Design review of a minibinder against beta-galactosidase subunit beta

The target is the beta subunit of beta-galactosidase, modelled with this sequence: MIFDDLKNITFYKGIHPNLDQAIDFLYEHRKDSFELGRYDIDGDKVFLVVQENTLNKEESNRFEHHKRYADLHLLVEGHEFSRYGSRVTGEALAFDEASDIGFVHCQESYPLHLGYHNFAIFFPGEPHQPNGYAGQEEVVRKQLVKILID

The site combines the target's N-terminal strand, the short helix and loop that follow it, and nearby residues from later in the chain. No binding measurements enter this review; every structure and outcome is computed.

The starting binder has 91 residues: GKRFRKAFRLRDGIAFTVRLHNLGESVHVVAQLLPESEVGRPDARPRNLIDHNVPRRYVDYFERLVVRLARHHGVSESDVAELRRAFAAMR

Modelled complex:
């Protein structure tokens, strides 16, 4: 997991070429608006999903994870808690290979406060729980970049 | 496995902290910038955070990243050299 101010995003170039493409795109378009939907940056390797999400007012013990893609979360309107999970417990829930998503229960988590011109990156295998109510907006607008890590 | 933990004190009561833990097939890398008063606290709110179980094939990239961040935040070259030695010990 990486969490930092958007102004520092280019420091994270060099980890993976698909992540570099996502970083370059977000930096170049940092003042641009996008309509809701999917935008291919490099086909299925790197793509942007612009979403409007209703925030969850109750904490859940379920954390999502991916096997193939990293997630980069950048809020363009509103504020959320995005929790980074650790100490996976119990049985793994069923994994959806088509959507590259599964769920686990975590004993510990760390709240990341997004919406302050900052971003979070969750790598494959990293449990996370986005869309947490942060005491302000009930709906947020998010740029979510999916980044294939091979 | 082998561990490293240090807080590099900077100007204005800020610290750059690094933790490394050799897990065998990966290295757990934690690097963060936070107020010195918050170092080691469970309620700390870092301005940046790296917290990742880095696969062996990416350890060199994460070393360069952490060193770049350390220099950017004003960690001295002697302390950067210590940090590089800590990464070498994880290999």
């Amino acid at each position: 997991m990486i969490f930092d101010d958007l102004k520092n995003i280019t420091f994270y170039k060099g980890i993976h070429p698909n992540l570099d493409q996502a970083i370059d795109f977000l930096y170049e378009h940092r003042k641009d608006s996008f309509e809701l939907g999917r935008y291919d940056i490099d086909g299925d390797k790197v793509f942007l999903v612009v979403q409007e999400n209703t925030l969850n007012k109750e904490e859940s013990n379920r954390f999502e994870h991916h096997k193939r893609y990293a997630d980069l979360h950048l809020l363009v309107e509103g504020h959320e808690f995005s929790r980074y999970g650790s100490r996976v417990t119990g049985e793994a829930l069923a994994f959806d290979e088509a959507s590259d998503i599964g769920f686990v229960h975590c004993q510990e988590s760390y709240p990341l406060h997004l919406g302050y011109h900052n971003f979070a990156i969750f790598f494959p295998g990293e449990p996370h729980q986005p869309n947490g109510y942060a005491g302000q907006e009930e709906v947020v607008r998010k740029q979510l970049v999916k980044i294939l890590i091979d | 496995g082998k561990r490293f933990r240090k807080a590099f004190r900077l100007r204005d009561g800020i610290a750059f902290t690094v933790r490394l833990h050799n897990l065998g097939e990966s290295v757990h890398v934690v690097a963060q910038l936070l107020p010195e008063s918050e170092v080691g606290r469970p309620d700390a709110r870092p301005r940046n955070l790296i917290d990742h179980n880095v696969p062996r094939r990416y350890v060199d990239y994460f070393e360069r990243l952490v060193v770049r961040l350390a220099r950017h935040h004003g960690v001295s070259e002697s302390d950067v050299a210590e940090l590089r030695r800590a990464f070498a010990a994880m290999r």

In the starting model, L49 and D51 on the binder's fourth strand pair backbone to backbone with target F3 and M1. Binder Y61, F62, L65, R68, L69 and H72, all on the first helix, lie against the target stretch from F11 to I15. Each step makes one change to the baseline, meaning the best design so far.

The first step is D51V, on the binder's strand, and the predicted verdict is an impaired binder. Valine keeps the backbone pairing with target M1 and rests against M1, Y84 and Y110, but the backbone hydrogen bond to Y84 disappears. Binder A44 and P46 also lose touch with target Y110, while binder R19 gains a hydrogen bond to it. D51 stays.

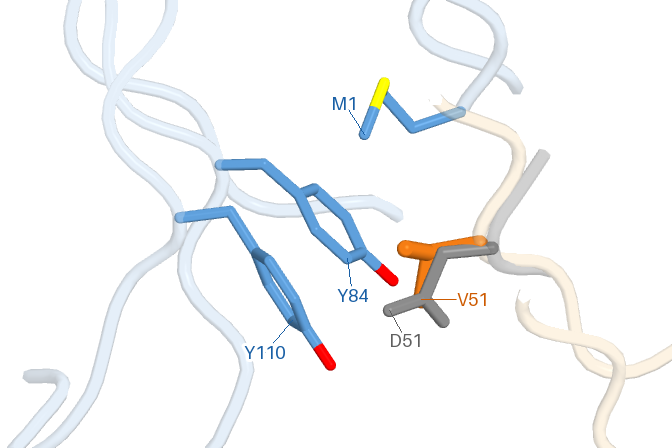
D51V beside target M1, Y84 and Y110, with the old side chain in gray, the new one in orange and target residues in blue. These views use one predicted model apiece and draw its polar contacts as dashes; the text follows the consensus of the predictions, so the two can differ.

Y61F, on the helix, is expected to make the binder far inferior to the baseline. Tyrosine lies against target G14, whereas phenylalanine meets target I15, H16, F123 and I149 in a different binding pose. Only a hydroxyl is removed, so that group may help favor the original arrangement, although no hydrogen bond accounts for it. Y61 is kept.

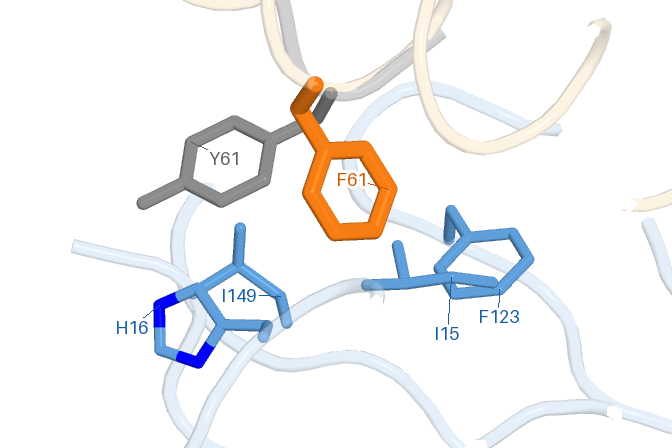
Y61F with target I15, H16, F123 and I149, the old binder overlaid on the new pose.

Predicted binding by the L65R variant trails the baseline by a wide margin. Arginine still contacts target Y12, as leucine does, and adds hydrogen bonds to the backbone of target F11 and K13. These bonds probably cannot repay the cost of placing a charge in a hydrophobic part of the helix interface. The change is dropped.

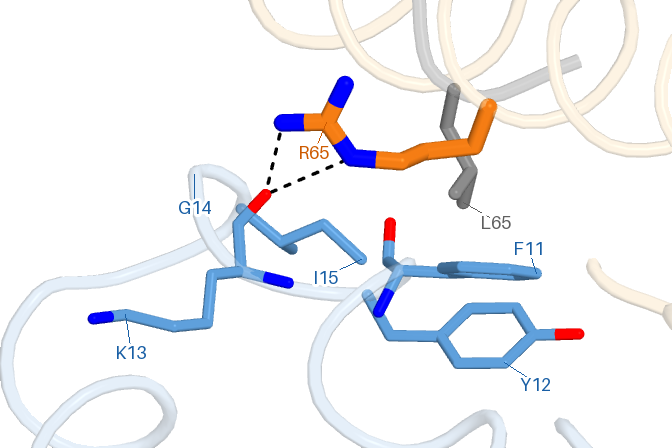
L65R beside target residues F11 through I15.

For R47Y, on the strand, the computed verdict is an improved binder. Arginine only grazes target F3, D4 and D5, while tyrosine settles against F3. Nearby, binder N48 moves from target D4 to Y110, binder L49 gains contact with D4, and binder D51 gains a hydrogen bond to Y110. An uncharged side chain plausibly suits the phenyl ring of F3 better. R47Y joins the baseline.

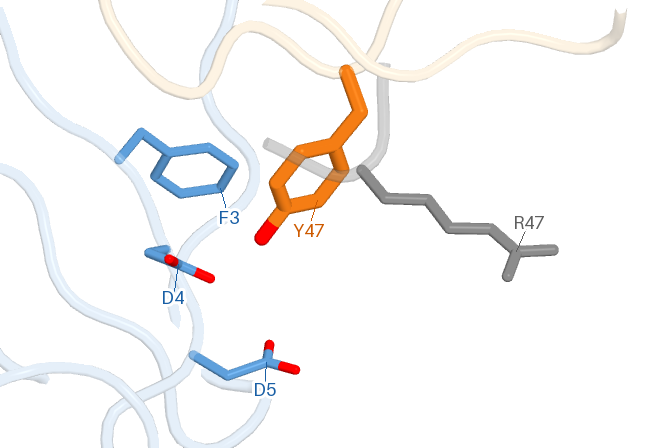
R47Y with target F3, D4 and D5, the old binder overlaid on the new pose.

D51Y is predicted to leave the binder far inferior to this new baseline. The backbone pairing with target M1 and the packing against Y84 survive, but the hydrogen bonds to target Y84 and Y110 do not. Binder Y47 also comes away from target F3, suggesting a shift along the strand. Aspartate remains.

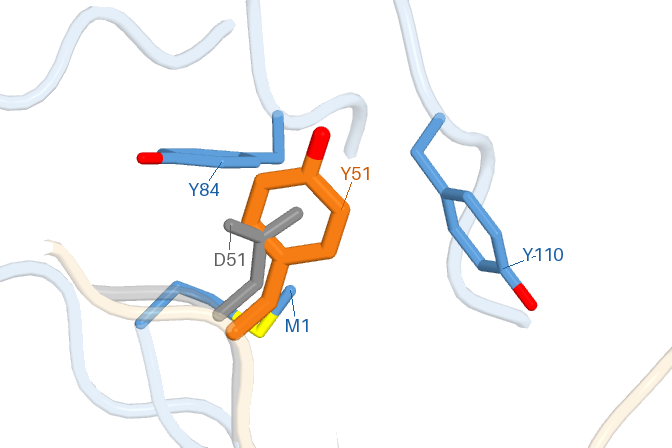
D51Y beside target M1, Y84 and Y110.

Modelled binding by the L65D variant falls far behind the baseline. The variant cannot be placed reliably on the target, so its contacts are unknown. A short, charged side chain is probably a poor substitute for leucine against target Y12, in keeping with the arginine result. The baseline is unchanged.

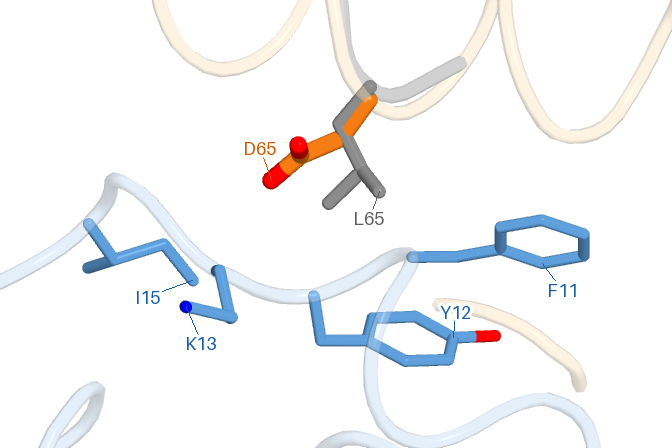
L65D overlaid on the earlier design's pose, with target F11, Y12, K13 and I15.

The predicted verdict on D51F is a severely impaired binder. Like tyrosine, phenylalanine keeps the pairing with target M1 and the contact with Y84 while giving up the hydrogen bonds to Y84 and Y110. Binder Y47 again leaves target F3. The resemblance suggests that the hydroxyl is not the problem in D51Y, and this change is also set aside.

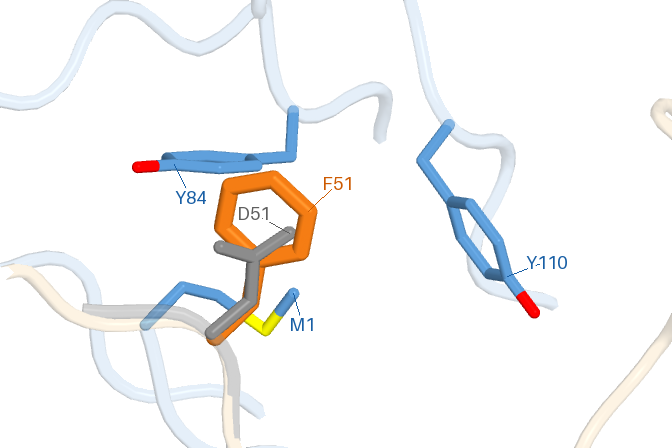
D51F beside target M1, Y84 and Y110.

L69F is expected to put the binder on par with the baseline. Both side chains lie against target F11 and Y12, so this helix position appears to accept a larger hydrophobic group without profiting from it. Some contacts shift along the binder's strand and the loop before it, and L69 is retained.

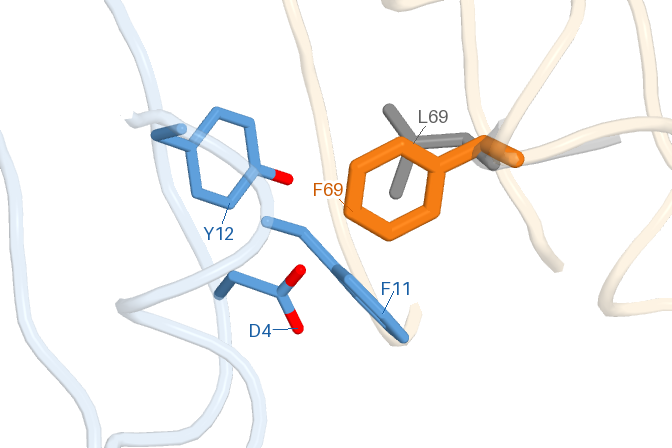
L69F with target D4, F11 and Y12.

Computed binding by the Y47M variant resembles that of the baseline. Methionine only brushes target F3 and D4, and binder D51 loses its hydrogen bond to target Y110. Neither that bond nor the tyrosine's packing against F3 therefore seems essential. Y47 stays.

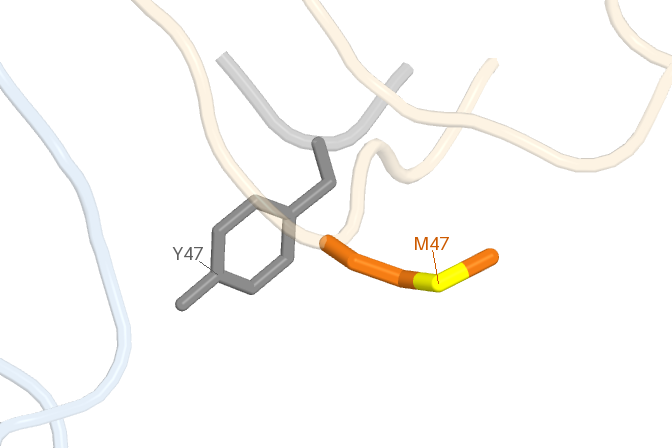
Y47M, with the old binder overlaid on the new pose and no target residue near enough to draw.

For D51I, the modelled verdict is a much poorer binder. Isoleucine holds the backbone pairing and touches target M1 and Y84, but loses the hydrogen bonds to Y84 and Y110. Beta-branched residues generally suit strands, yet neither valine nor isoleucine helps at this position. The change is not kept.

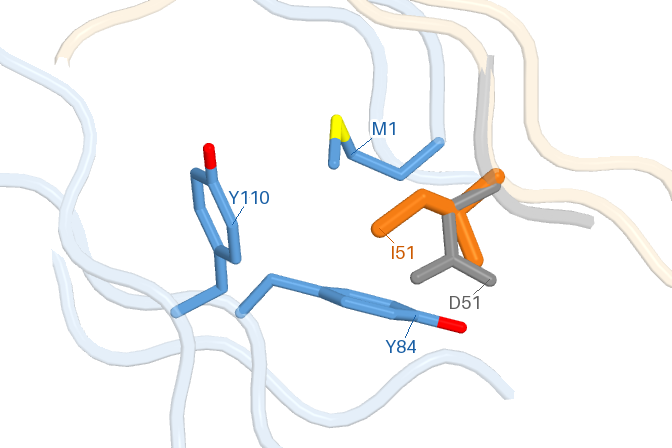
D51I beside target M1, Y84 and Y110.

L65I is predicted to make the binder superior to the baseline. Isoleucine preserves the contact with target Y12 and also reaches I15, while binder R68 gains a hydrogen bond to the backbone of target K13. The likely advantage is a side chain that stays hydrophobic but fits this surface more closely. L65I is carried forward alongside R47Y.

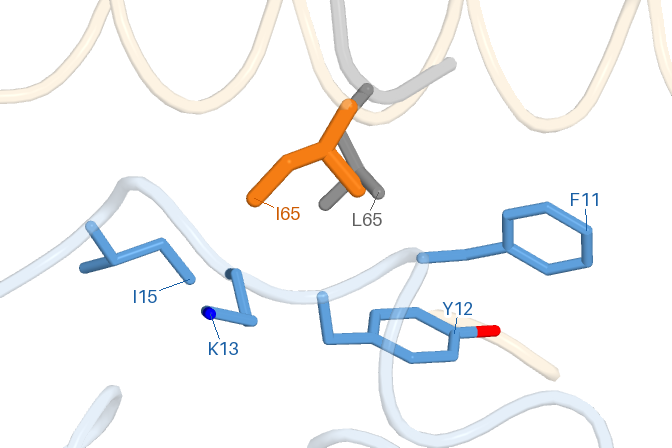
L65I with target F11, Y12, K13 and I15.

Predicted binding by the N48V variant is similar to that of the updated baseline. Valine keeps this strand position against target Y110 and adds contact with target M1. The extra nonpolar contact brings no clear benefit, so N48 remains.

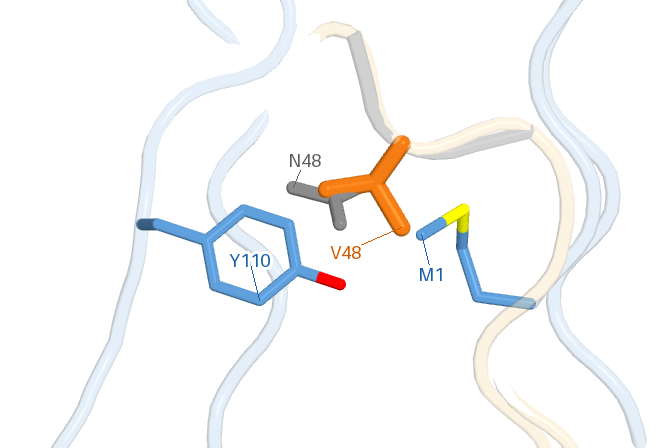
N48V beside target M1 and Y110.

The computed verdict on D51K is an equivalent binder. Lysine retains the pairing with target M1 and the contact with Y84, but neither hydrogen bond to Y84 or Y110. A negative charge thus appears unnecessary here. The contacts do not explain why lysine is tolerated when tyrosine and phenylalanine, which lose the same bonds, are not. D51 is kept.

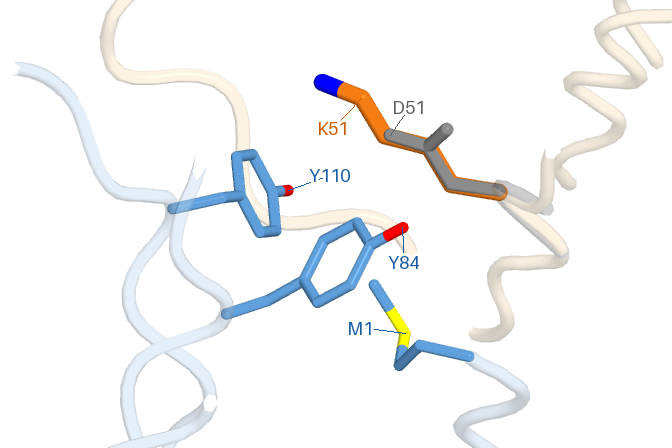
D51K beside target M1, Y84 and Y110.

D51W is expected to leave the binder level with the baseline. Tryptophan keeps the backbone hydrogen bonds to target M1 and Y84 and lies against M1, Y84 and Y110. Its broad ring may make up for the lost hydrogen bond to Y110, and size alone cannot explain the earlier losses at this position. The baseline stands.

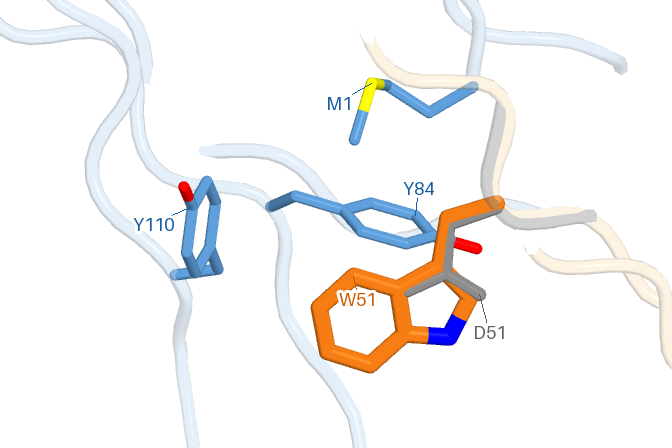
D51W beside target M1, Y84 and Y110.

Modelled binding by the N48K variant trails the baseline. Lysine leaves target Y110 and forms a salt bridge with target D4, while binder Y47 loses contact with target F3. Surface salt bridges often contribute little, and this one may not offset the rearranged packing along the strand. The change is dropped.

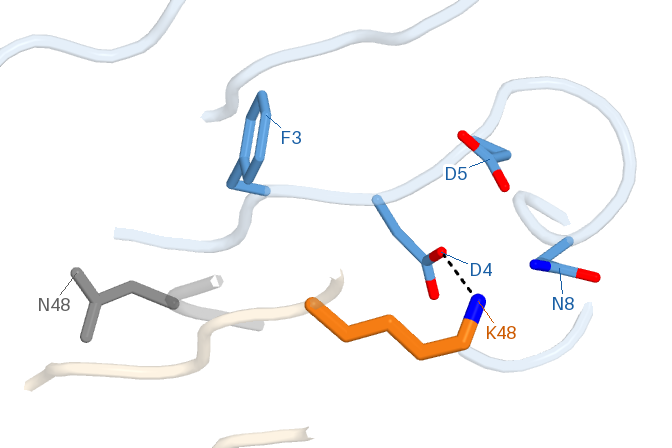
N48K with target F3, D4, D5 and N8, the old binder overlaid on the new pose.

Y47M returns, now alongside I65, and the predicted verdict is again an equivalent binder. This time methionine rests against target F3 as tyrosine does, and binder N48 gains a hydrogen bond to target Y110. The benefit of R47Y may therefore owe more to removing arginine than to adding a ring. Y47 is retained.

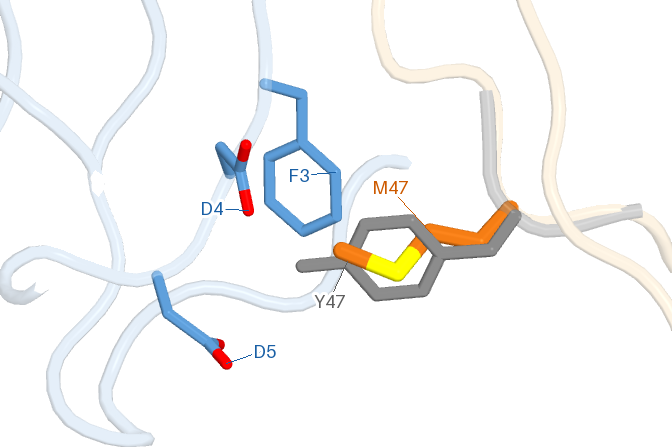
Y47M with target F3, D4 and D5.

The best design overall carries R47Y and L65I. Its interface is modelled with confidence, and it is predicted to bind far better than the start.

Its sequence is: GKRFRKAFRLRDGIAFTVRLHNLGESVHVVAQLLPESEVGRPDARPYNLIDHNVPRRYVDYFERIVVRLARHHGVSESDVAELRRAFAAMR

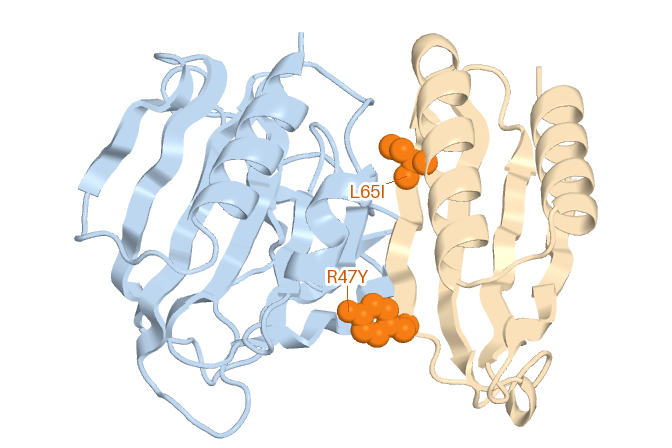
The final complex, with the target in pale blue, the binder in pale orange and the changed side chains, Y47 and I65, as orange spheres.

The predictions favor a binder that pairs a strand with target M1 and F3 through the backbone of binder positions 51 and 49. In the best design, binder I50 also meets target Y12, and binder H52 meets target F123 and E126. Position 47 does best with an uncharged, largely hydrophobic side chain, tyrosine or methionine, in place of arginine. Position 48 accepts asparagine or valine against target Y110, while lysine is disfavored. Position 51 tolerates aspartate, lysine or tryptophan but disfavors valine and especially isoleucine, phenylalanine and tyrosine, a pattern with no simple rule of size or charge.

On the helix, the predictions favor hydrophobic cover over target F11, Y12 and I15, with isoleucine at binder position 65, leucine or phenylalanine at 69, and tyrosine kept at 61. Binder F62, R68 and H72 complete this face but are not varied. The changes to avoid here are removing the hydroxyl of Y61 and putting a charge at 65, even one that brings new hydrogen bonds.